Q: The target is a protein-disulfide isomerase from an unclassified Sphingobacterium: MKLCYNPSIFNSLLQNINPVTIDSDDLGILIGDEHASIEIIKVCNPYCWPCAKAHPDLEEIVKKNKDVSVRIIFTSTGDEHDAKTAPVQHLLAIQEKYGRSKVNEALDAWYMSPNKDYITFASKYPMNGELKLQRDKIVAMRKWCDDMKIRANPTVFINGKELPDHYSIKDLINFF

The starting design is a 78-residue minibinder: GSEAEARRFVAEMEAVAARDDLDEAQFRAAIARIKAFLKTFPFPEDSADKKRLHVLKAKLEFRLWGYIDEQRERRRRQ

Predicted complex (target, then binder):
Amino acid sequence: MKLCYNPSIFNSLLQNINPVTIDSDDLGILIGDEHASIEIIKVCNPYCWPCAKAHPDLEEIVKKNKDVSVRIIFTSTGDEHDAKTAPVQHLLAIQEKYGRSKVNEALDAWYMSPNKDYITFASKYPMNGELKLQRDKIVAMRKWCDDMKIRANPTVFINGKELPDHYSIKDLINFF
Amino acid sequence: GSEAEARRFVAEMEAVAARDDLDEAQFRAAIARIKAFLKTFPFPEDSADKKRLHVLKAKLEFRLWGYIDEQRERRRRQ
Repeated sequence: MKLCYNPSIFNSLLQNINPVTIDSDDLGILIGDEHASIEIIKVCNPYCWPCAKAHPDLEEIVKKNKDVSVRIIFTSTGDEHDAKTAPVQHLLAIQEKYGRSKVNEALDAWYMSPNKDYITFASKYPMNGELKLQRDKIVAMRKWCDDMKIRANPTVFINGKELPDHYSIKDLINFF
Repeated sequence: GSEAEARRFVAEMEAVAARDDLDEAQFRAAIARIKAFLKTFPFPEDSADKKRLHVLKAKLEFRLWGYIDEQRERRRRQ
């Protein structure tokens, strides 16, 4: 068994990391209890294979441990032709219109889809103008990602502490 | 004209992306062609074709990563 799977070593490594204090409270999509004492932030991209692969592992953690929540923060580039905008905007609109249970279902559907076809996804979740209301939220996520100097997807924080490099999201199942 | 050229390129790249038998070299070649076209072609403002190419590139990159991951898994099982 690798030493990295030892909970005492994992906790010791986290103890030596200074948490980041940049506020993320209203950003992205929240899965699980908003009052959970442990918040995992996953910074990801709707077209990212590792992000899609990791998503079921995060869902498992939240399902088995009610004191863990997951916040999904999406990257964007600010390019007016950013491919990420349409699916992110739609997911945010689903959360606002229908709540967390429905957006969790929609996010599963998106990451499980083999073709990542937005038009097909959108037809399952029709909107009446809610999409245009999400721009400020996307801009706020972009600013947060820029301020945090996010350079890769996924990037993971546990209560503001970046996950050490040799751990994967799948490894987190061992600790929560 | 220029718009017709972009539209033809989009159709070609859509046909490539519709295939389910691409190998790593074919994924990388398609992505590189889209990247070069996006860099050099003089798109009009608010080009639908430009937006479509960004989406196609993102989809192909997702699939390339998946292909590489599956090949890694296949070798590990052998």

Where do they meet?

A: All the structures and binding outcomes here are computed, not measured. The binder's third helix lies across target loops and short helical stretches. Binder Phe62 sits among the target's Tyr47, Cys48, Trp49, Ala52 and Lys116. To one side, binder Trp65 and Asp69 meet target Trp49. To the other, binder Lys50, Lys51 and His54 gather around target His81.

Q: Does swapping lysine 59 to arginine and glycine 66 to glutamate hurt the binder's binding?

A: Yes, predicted binding suffers badly. Binder Lys59 rests against target Tyr47 and forms a salt bridge with Asp117, while Gly66 only grazes target Trp49. The variant has no reliable pose. Arginine keeps the charge, so its shape or the added bulk and charge at 66 may be responsible.

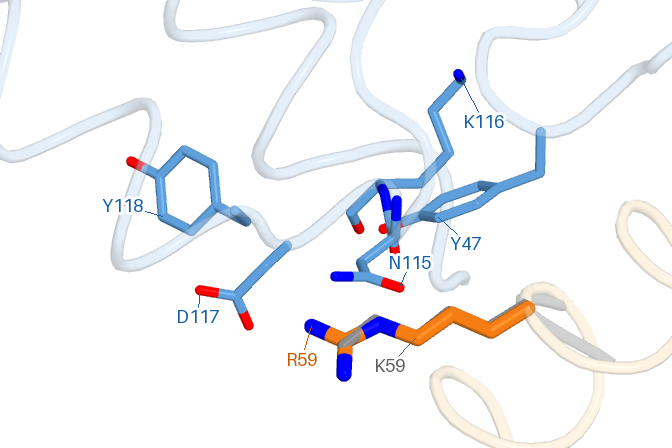
Lysine 59 to arginine, with the old side chain gray, the new one orange, and target residues including Tyr47 and Asp117 blue. Each close-up shows one of several predicted models, with close polar atoms joined by dashes; the description keeps to bonds found in a majority of the models.

Q: What's the verdict on alanine 58 to methionine with phenylalanine 62 to leucine?

A: Unfavourable, with much weaker binding predicted. Both original residues touch target Tyr47, and the variant cannot be placed with confidence. Methionine may crowd that spot, or leucine may fail to fill the ring's space.

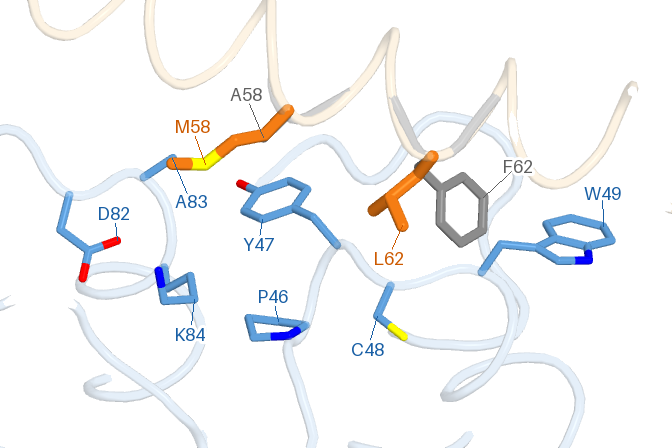
Alanine 58 to methionine and phenylalanine 62 to leucine, near target Tyr47 and Trp49.

Q: Good or bad for binding: lysine 50 to glutamate with histidine 54 to tyrosine?

A: Neither, as modelled. Both positions still touch target His81, and Glu50 adds a hydrogen bond to it. Binder Lys51 also gains a salt bridge with target Glu80. The contacts don't explain why these gains bring no benefit, and the start remains the working design.

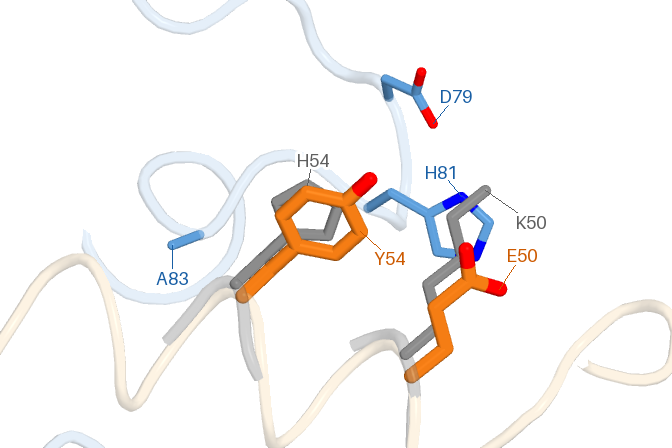
Lysine 50 to glutamate and histidine 54 to tyrosine, near target His81.

Q: Is the variant with alanine 58 to asparagine and tryptophan 65 to arginine a stronger binder than the working design?

A: No, it is predicted to be far weaker. Binder Ala58 lies against target Tyr47, and Trp65 against target Trp49 and Pro50. With polar replacements at both, no dependable pose emerges, and either swap could be the cause.

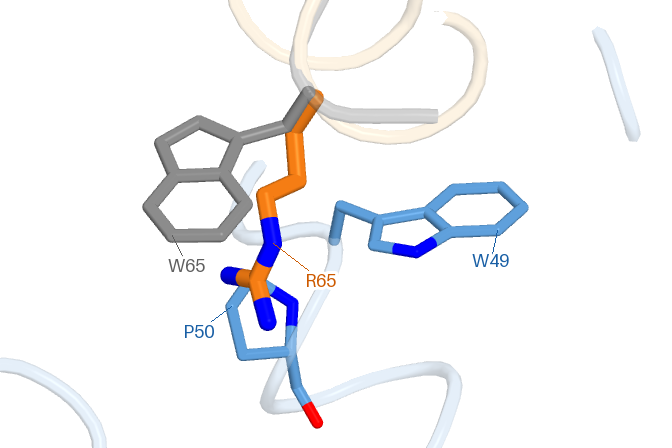
Tryptophan 65 to arginine, near target Trp49 and Pro50.

Q: Would the variant with lysine 50 to glutamine and histidine 54 to asparagine bind less well than the working design?

A: No, it is expected to bind better. Gln50 keeps the contact with target His81. Where His54 simply leans on that residue, Asn54 hydrogen-bonds to its backbone, and binder Lys51 now reaches target Glu80. The short amide may suit this loop's backbone, though neither swap is tested alone. This becomes the working design.

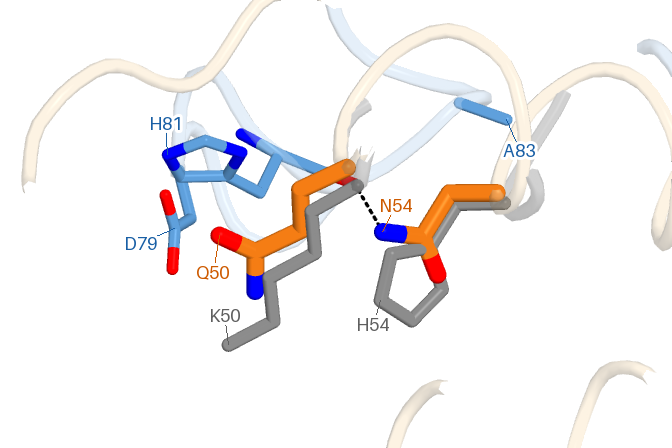
Lysine 50 to glutamine and histidine 54 to asparagine, near target His81 and Ala83.

Q: Does swapping aspartate 46 to histidine and phenylalanine 62 to tyrosine hurt binding?

A: No, it helps in the prediction. Asp46, in a binder loop, puts a negative charge near target Glu80, whereas His46 touches and hydrogen-bonds to that glutamate. Tyr62 keeps the ring's contacts and adds a hydrogen bond to target Lys116. Relieved repulsion, the new hydroxyl or both could explain the gain. Both swaps join the working design.

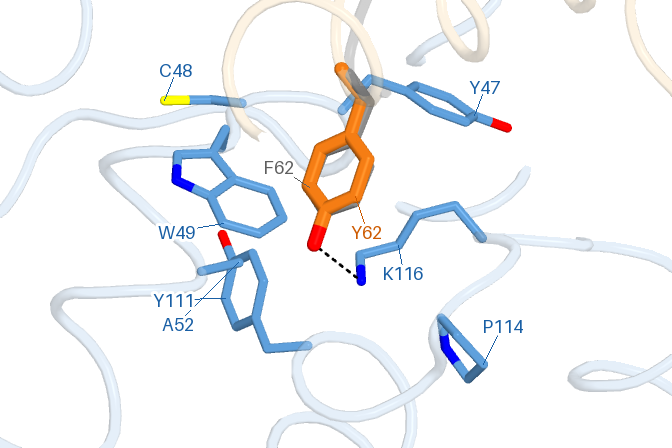
Phenylalanine 62 to tyrosine, among target Tyr47, Cys48, Trp49, Ala52 and Lys116.

Q: What's the verdict on tryptophan 65 to phenylalanine with aspartate 69 to isoleucine?

A: Unfavourable, with a steep fall in computed binding. Both original residues touch target Trp49. Asp69 also hydrogen-bonds to it and pairs with target Lys53. Isoleucine can make neither polar link, which may be why the variant finds no convincing pose.

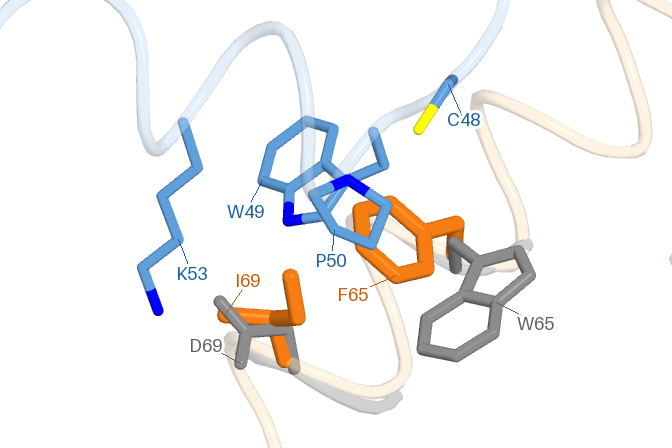
Tryptophan 65 to phenylalanine and aspartate 69 to isoleucine, near target Trp49 and Lys53.

Q: Good or bad: lysine 51 to aspartate with aspartate 69 to arginine?

A: Bad, by a wide predicted margin. In the working design, Lys51 forms a salt bridge with target Glu80, and Asp69 with target Lys53. The variant's placement is uncertain, but each reversal would be expected to bring like charges together.

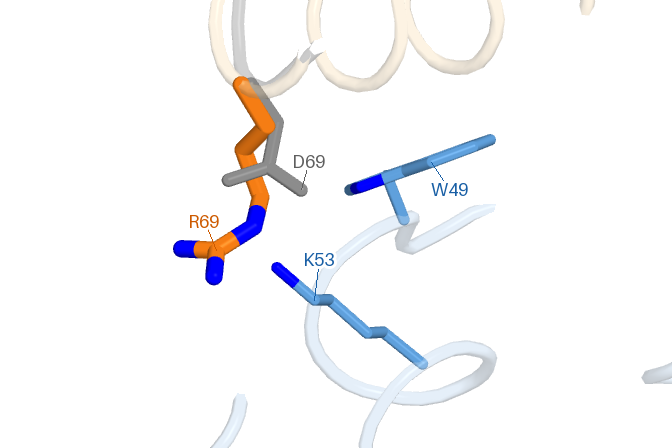
Aspartate 69 to arginine, near target Trp49 and Lys53.

Q: Is the variant with lysine 51 to leucine and tyrosine 62 to isoleucine a stronger binder?

A: No, far weaker as modelled, with no trustworthy pose. Leucine has no charge to offer target Glu80. Branched isoleucine lacks both the flat ring and the hydroxyl that tyrosine brings to target Lys116. Either loss could matter.

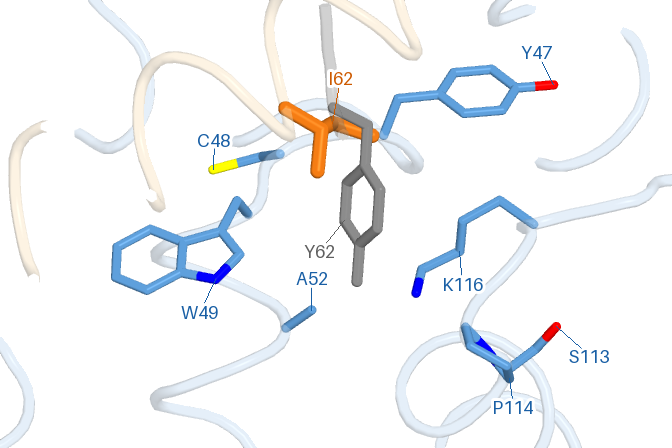
Tyrosine 62 to isoleucine, near target Tyr47, Trp49 and Lys116.

Q: Would the variant with histidine 46 to asparagine and tyrosine 62 to serine bind less well?

A: Yes, much less well by prediction, and its pose is unresolved. Serine has a hydroxyl but is probably too short to span the space between target Tyr47 and Lys116. The bond from His46 to target Glu80 may also be lost.

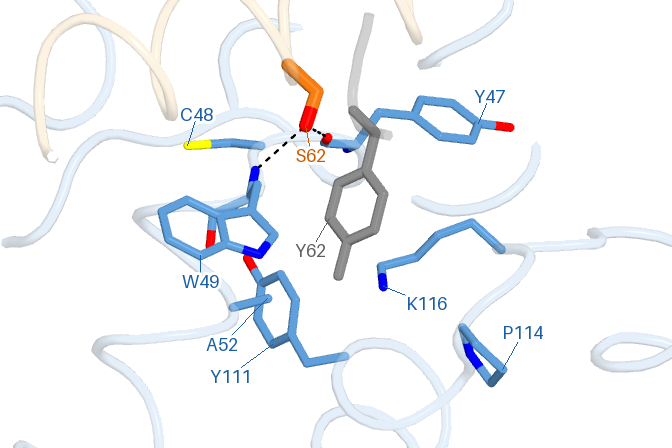
Tyrosine 62 to serine, near target Tyr47, Ala52 and Lys116.

Q: Does swapping alanine 58 to glutamate and tyrosine 62 to aspartate hurt binding?

A: Yes, the predicted harm is large, and no clear pose remains. Both positions normally lie against target Tyr47. Burying acids there would probably mean stripping away their water with little in return.

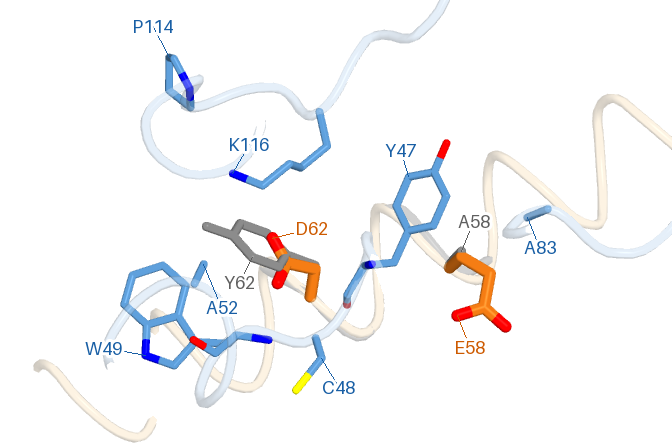
Alanine 58 to glutamate and tyrosine 62 to aspartate, near target Tyr47 and Cys48.

Q: What's the verdict on asparagine 54 to tyrosine with tryptophan 65 to leucine?

A: Unfavourable, with far weaker binding expected. Tyr54 still touches target His81 but lacks asparagine's bond to its backbone. Leu65 still touches target Trp49, but binder Asp69 loses its hydrogen bond to that ring. These losses may outweigh a new hydrogen bond from binder Gln50 to His81.

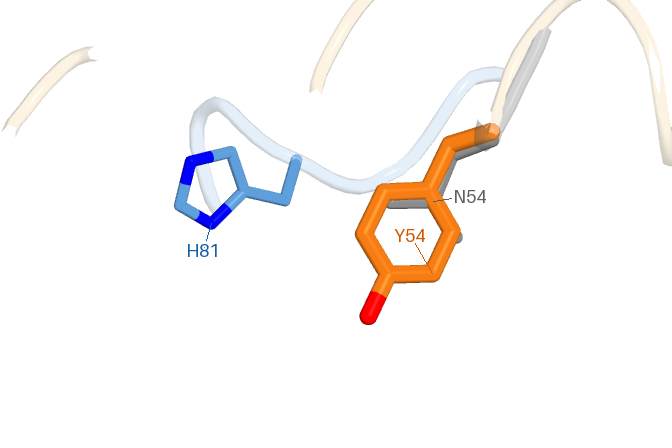
Asparagine 54 to tyrosine, beside target His81.

Q: Good or bad: tyrosine 62 to leucine with aspartate 69 to proline?

A: Very bad in the prediction, which offers no secure pose. The variant gives up the ring at 62 and the acid that links to target Trp49 and Lys53. Proline, having no backbone amide hydrogen, may also disturb the binder's helix.

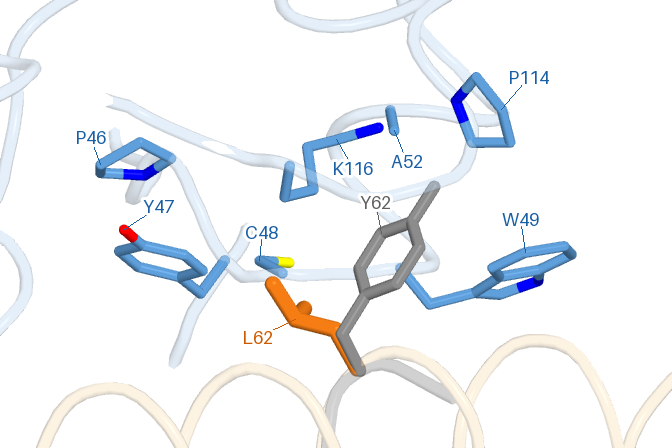
Tyrosine 62 to leucine, near target Tyr47, Cys48 and Trp49.

Q: Is the variant with lysine 51 to arginine and tyrosine 62 to leucine a stronger binder?

A: No, it is computed to be much weaker, and cannot be reliably placed. Arginine could in principle still pair with target Glu80, so suspicion falls on the missing ring at 62, though that swap is not isolated.

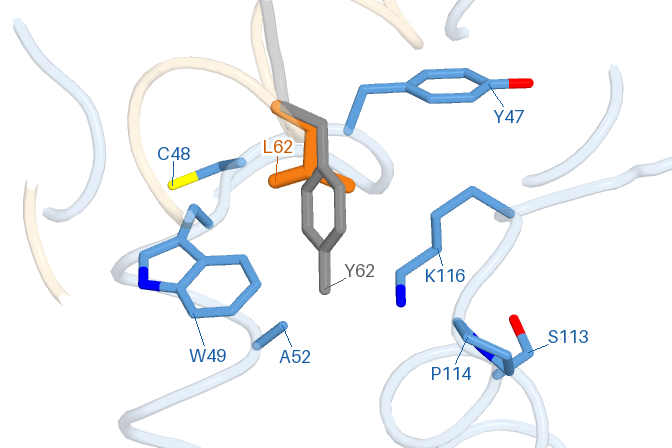
Tyrosine 62 to leucine, near target Trp49, Ala52 and Lys116.

Q: Would the variant with lysine 59 to glutamine and tyrosine 62 to arginine bind less well?

A: Yes, far less well as modelled, with its position in doubt. Glutamine cannot keep the salt bridge to target Asp117, and arginine would put a flexible, positive side chain where the ring meets target Lys116.

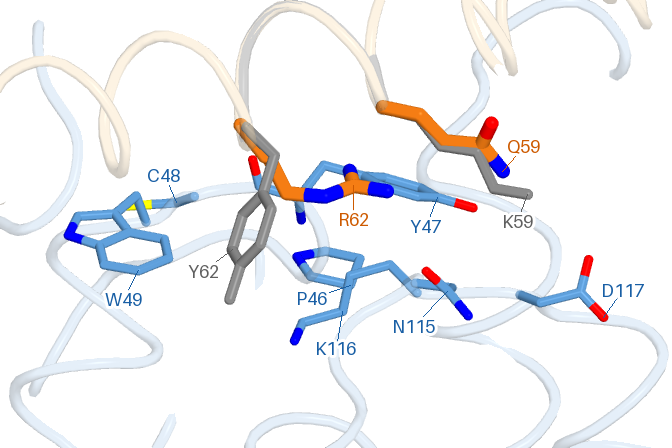
Lysine 59 to glutamine and tyrosine 62 to arginine, near target Tyr47, Lys116 and Asp117.

Q: Does swapping tyrosine 62 to arginine and glutamate 73 to histidine hurt binding?

A: Yes, predicted binding drops sharply, leaving no credible pose. Binder Glu73 has no lasting contact with the target, so losing tyrosine's many contacts is the likelier cause.

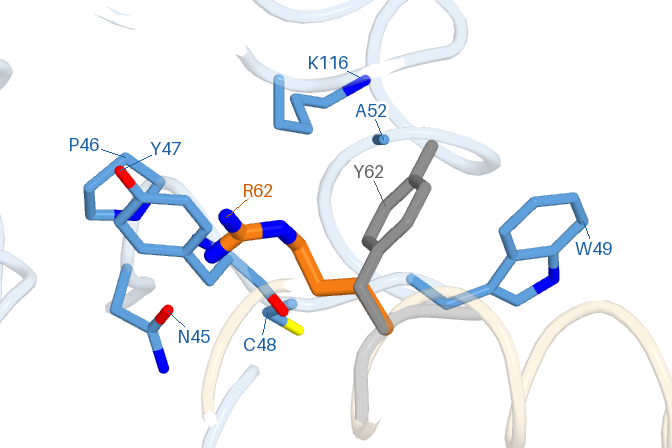
Tyrosine 62 to arginine, near target Tyr47, Trp49 and Lys116.

Q: What's the verdict on glutamine 50 to methionine with lysine 51 to glutamate?

A: Unfavourable, with a large predicted loss. The binder shifts, and neither position keeps a steady hold on the target's Glu80 and His81 loop. Binder Asn54 no longer rests against His81, and Tyr62 parts from target Ala52. Repulsion between the new Glu51 and target Glu80 is a plausible trigger.

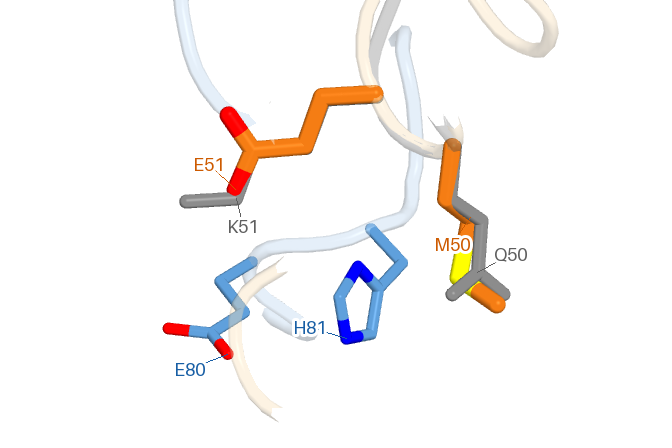
Glutamine 50 to methionine and lysine 51 to glutamate, near target Glu80 and His81.

Q: Good or bad: glutamine 50 to lysine with tryptophan 65 to glutamate?

A: Neither, as predicted binding is about the same. Lys50 touches target His81 just as glutamine does. Glu65 keeps the contact with target Trp49 and adds a hydrogen bond to its backbone, which may make up for the lost ring. The working design stands.

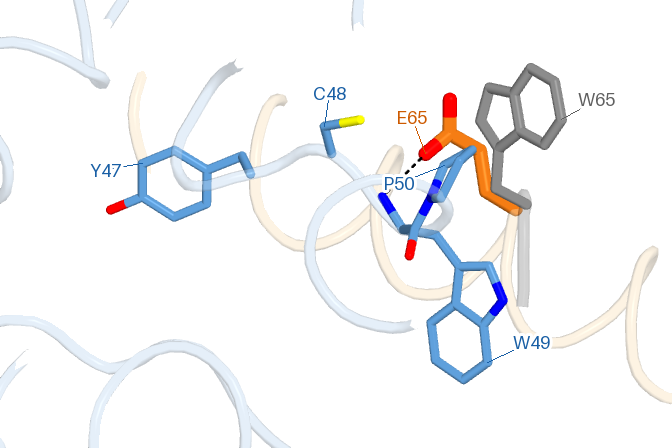
Tryptophan 65 to glutamate, near target Trp49 and Pro50.

Q: Which design comes out best overall?

A: The strongest predicted binder combines aspartate 46 to histidine, lysine 50 to glutamine, histidine 54 to asparagine and phenylalanine 62 to tyrosine: GSEAEARRFVAEMEAVAARDDLDEAQFRAAIARIKAFLKTFPFPEHSADQKRLNVLKAKLEYRLWGYIDEQRERRRRQ

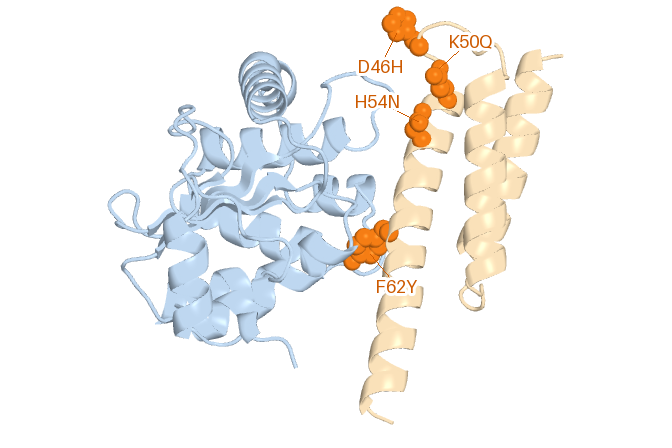
The whole final complex, with the target pale blue, the binder pale orange and side chains that differ from the start as orange spheres.

Q: What does this target want from a binder?

A: The predictions favour an aromatic ring at binder position 62, with tyrosine fitting against target Tyr47, Cys48, Trp49 and Ala52 and bonding to Lys116. Every variant without a ring there fares far worse.

They also favour matched charges around it: lysine at 51 for target Glu80, lysine at 59 for target Asp117, and aspartate at 69 for target Lys53. At the target's Glu80 and His81 loop, they favour hydrogen-bonding partners such as histidine at 46 and asparagine at 54. Position 50 accepts several polar residues. Position 65 can hold tryptophan or, alongside Lys50, glutamate.

The predictions argue against reversing the charges at 51 and 69, putting a nonpolar residue at 69, or enlarging Ala58. Because the swaps all come in pairs, each single-position preference remains an inference.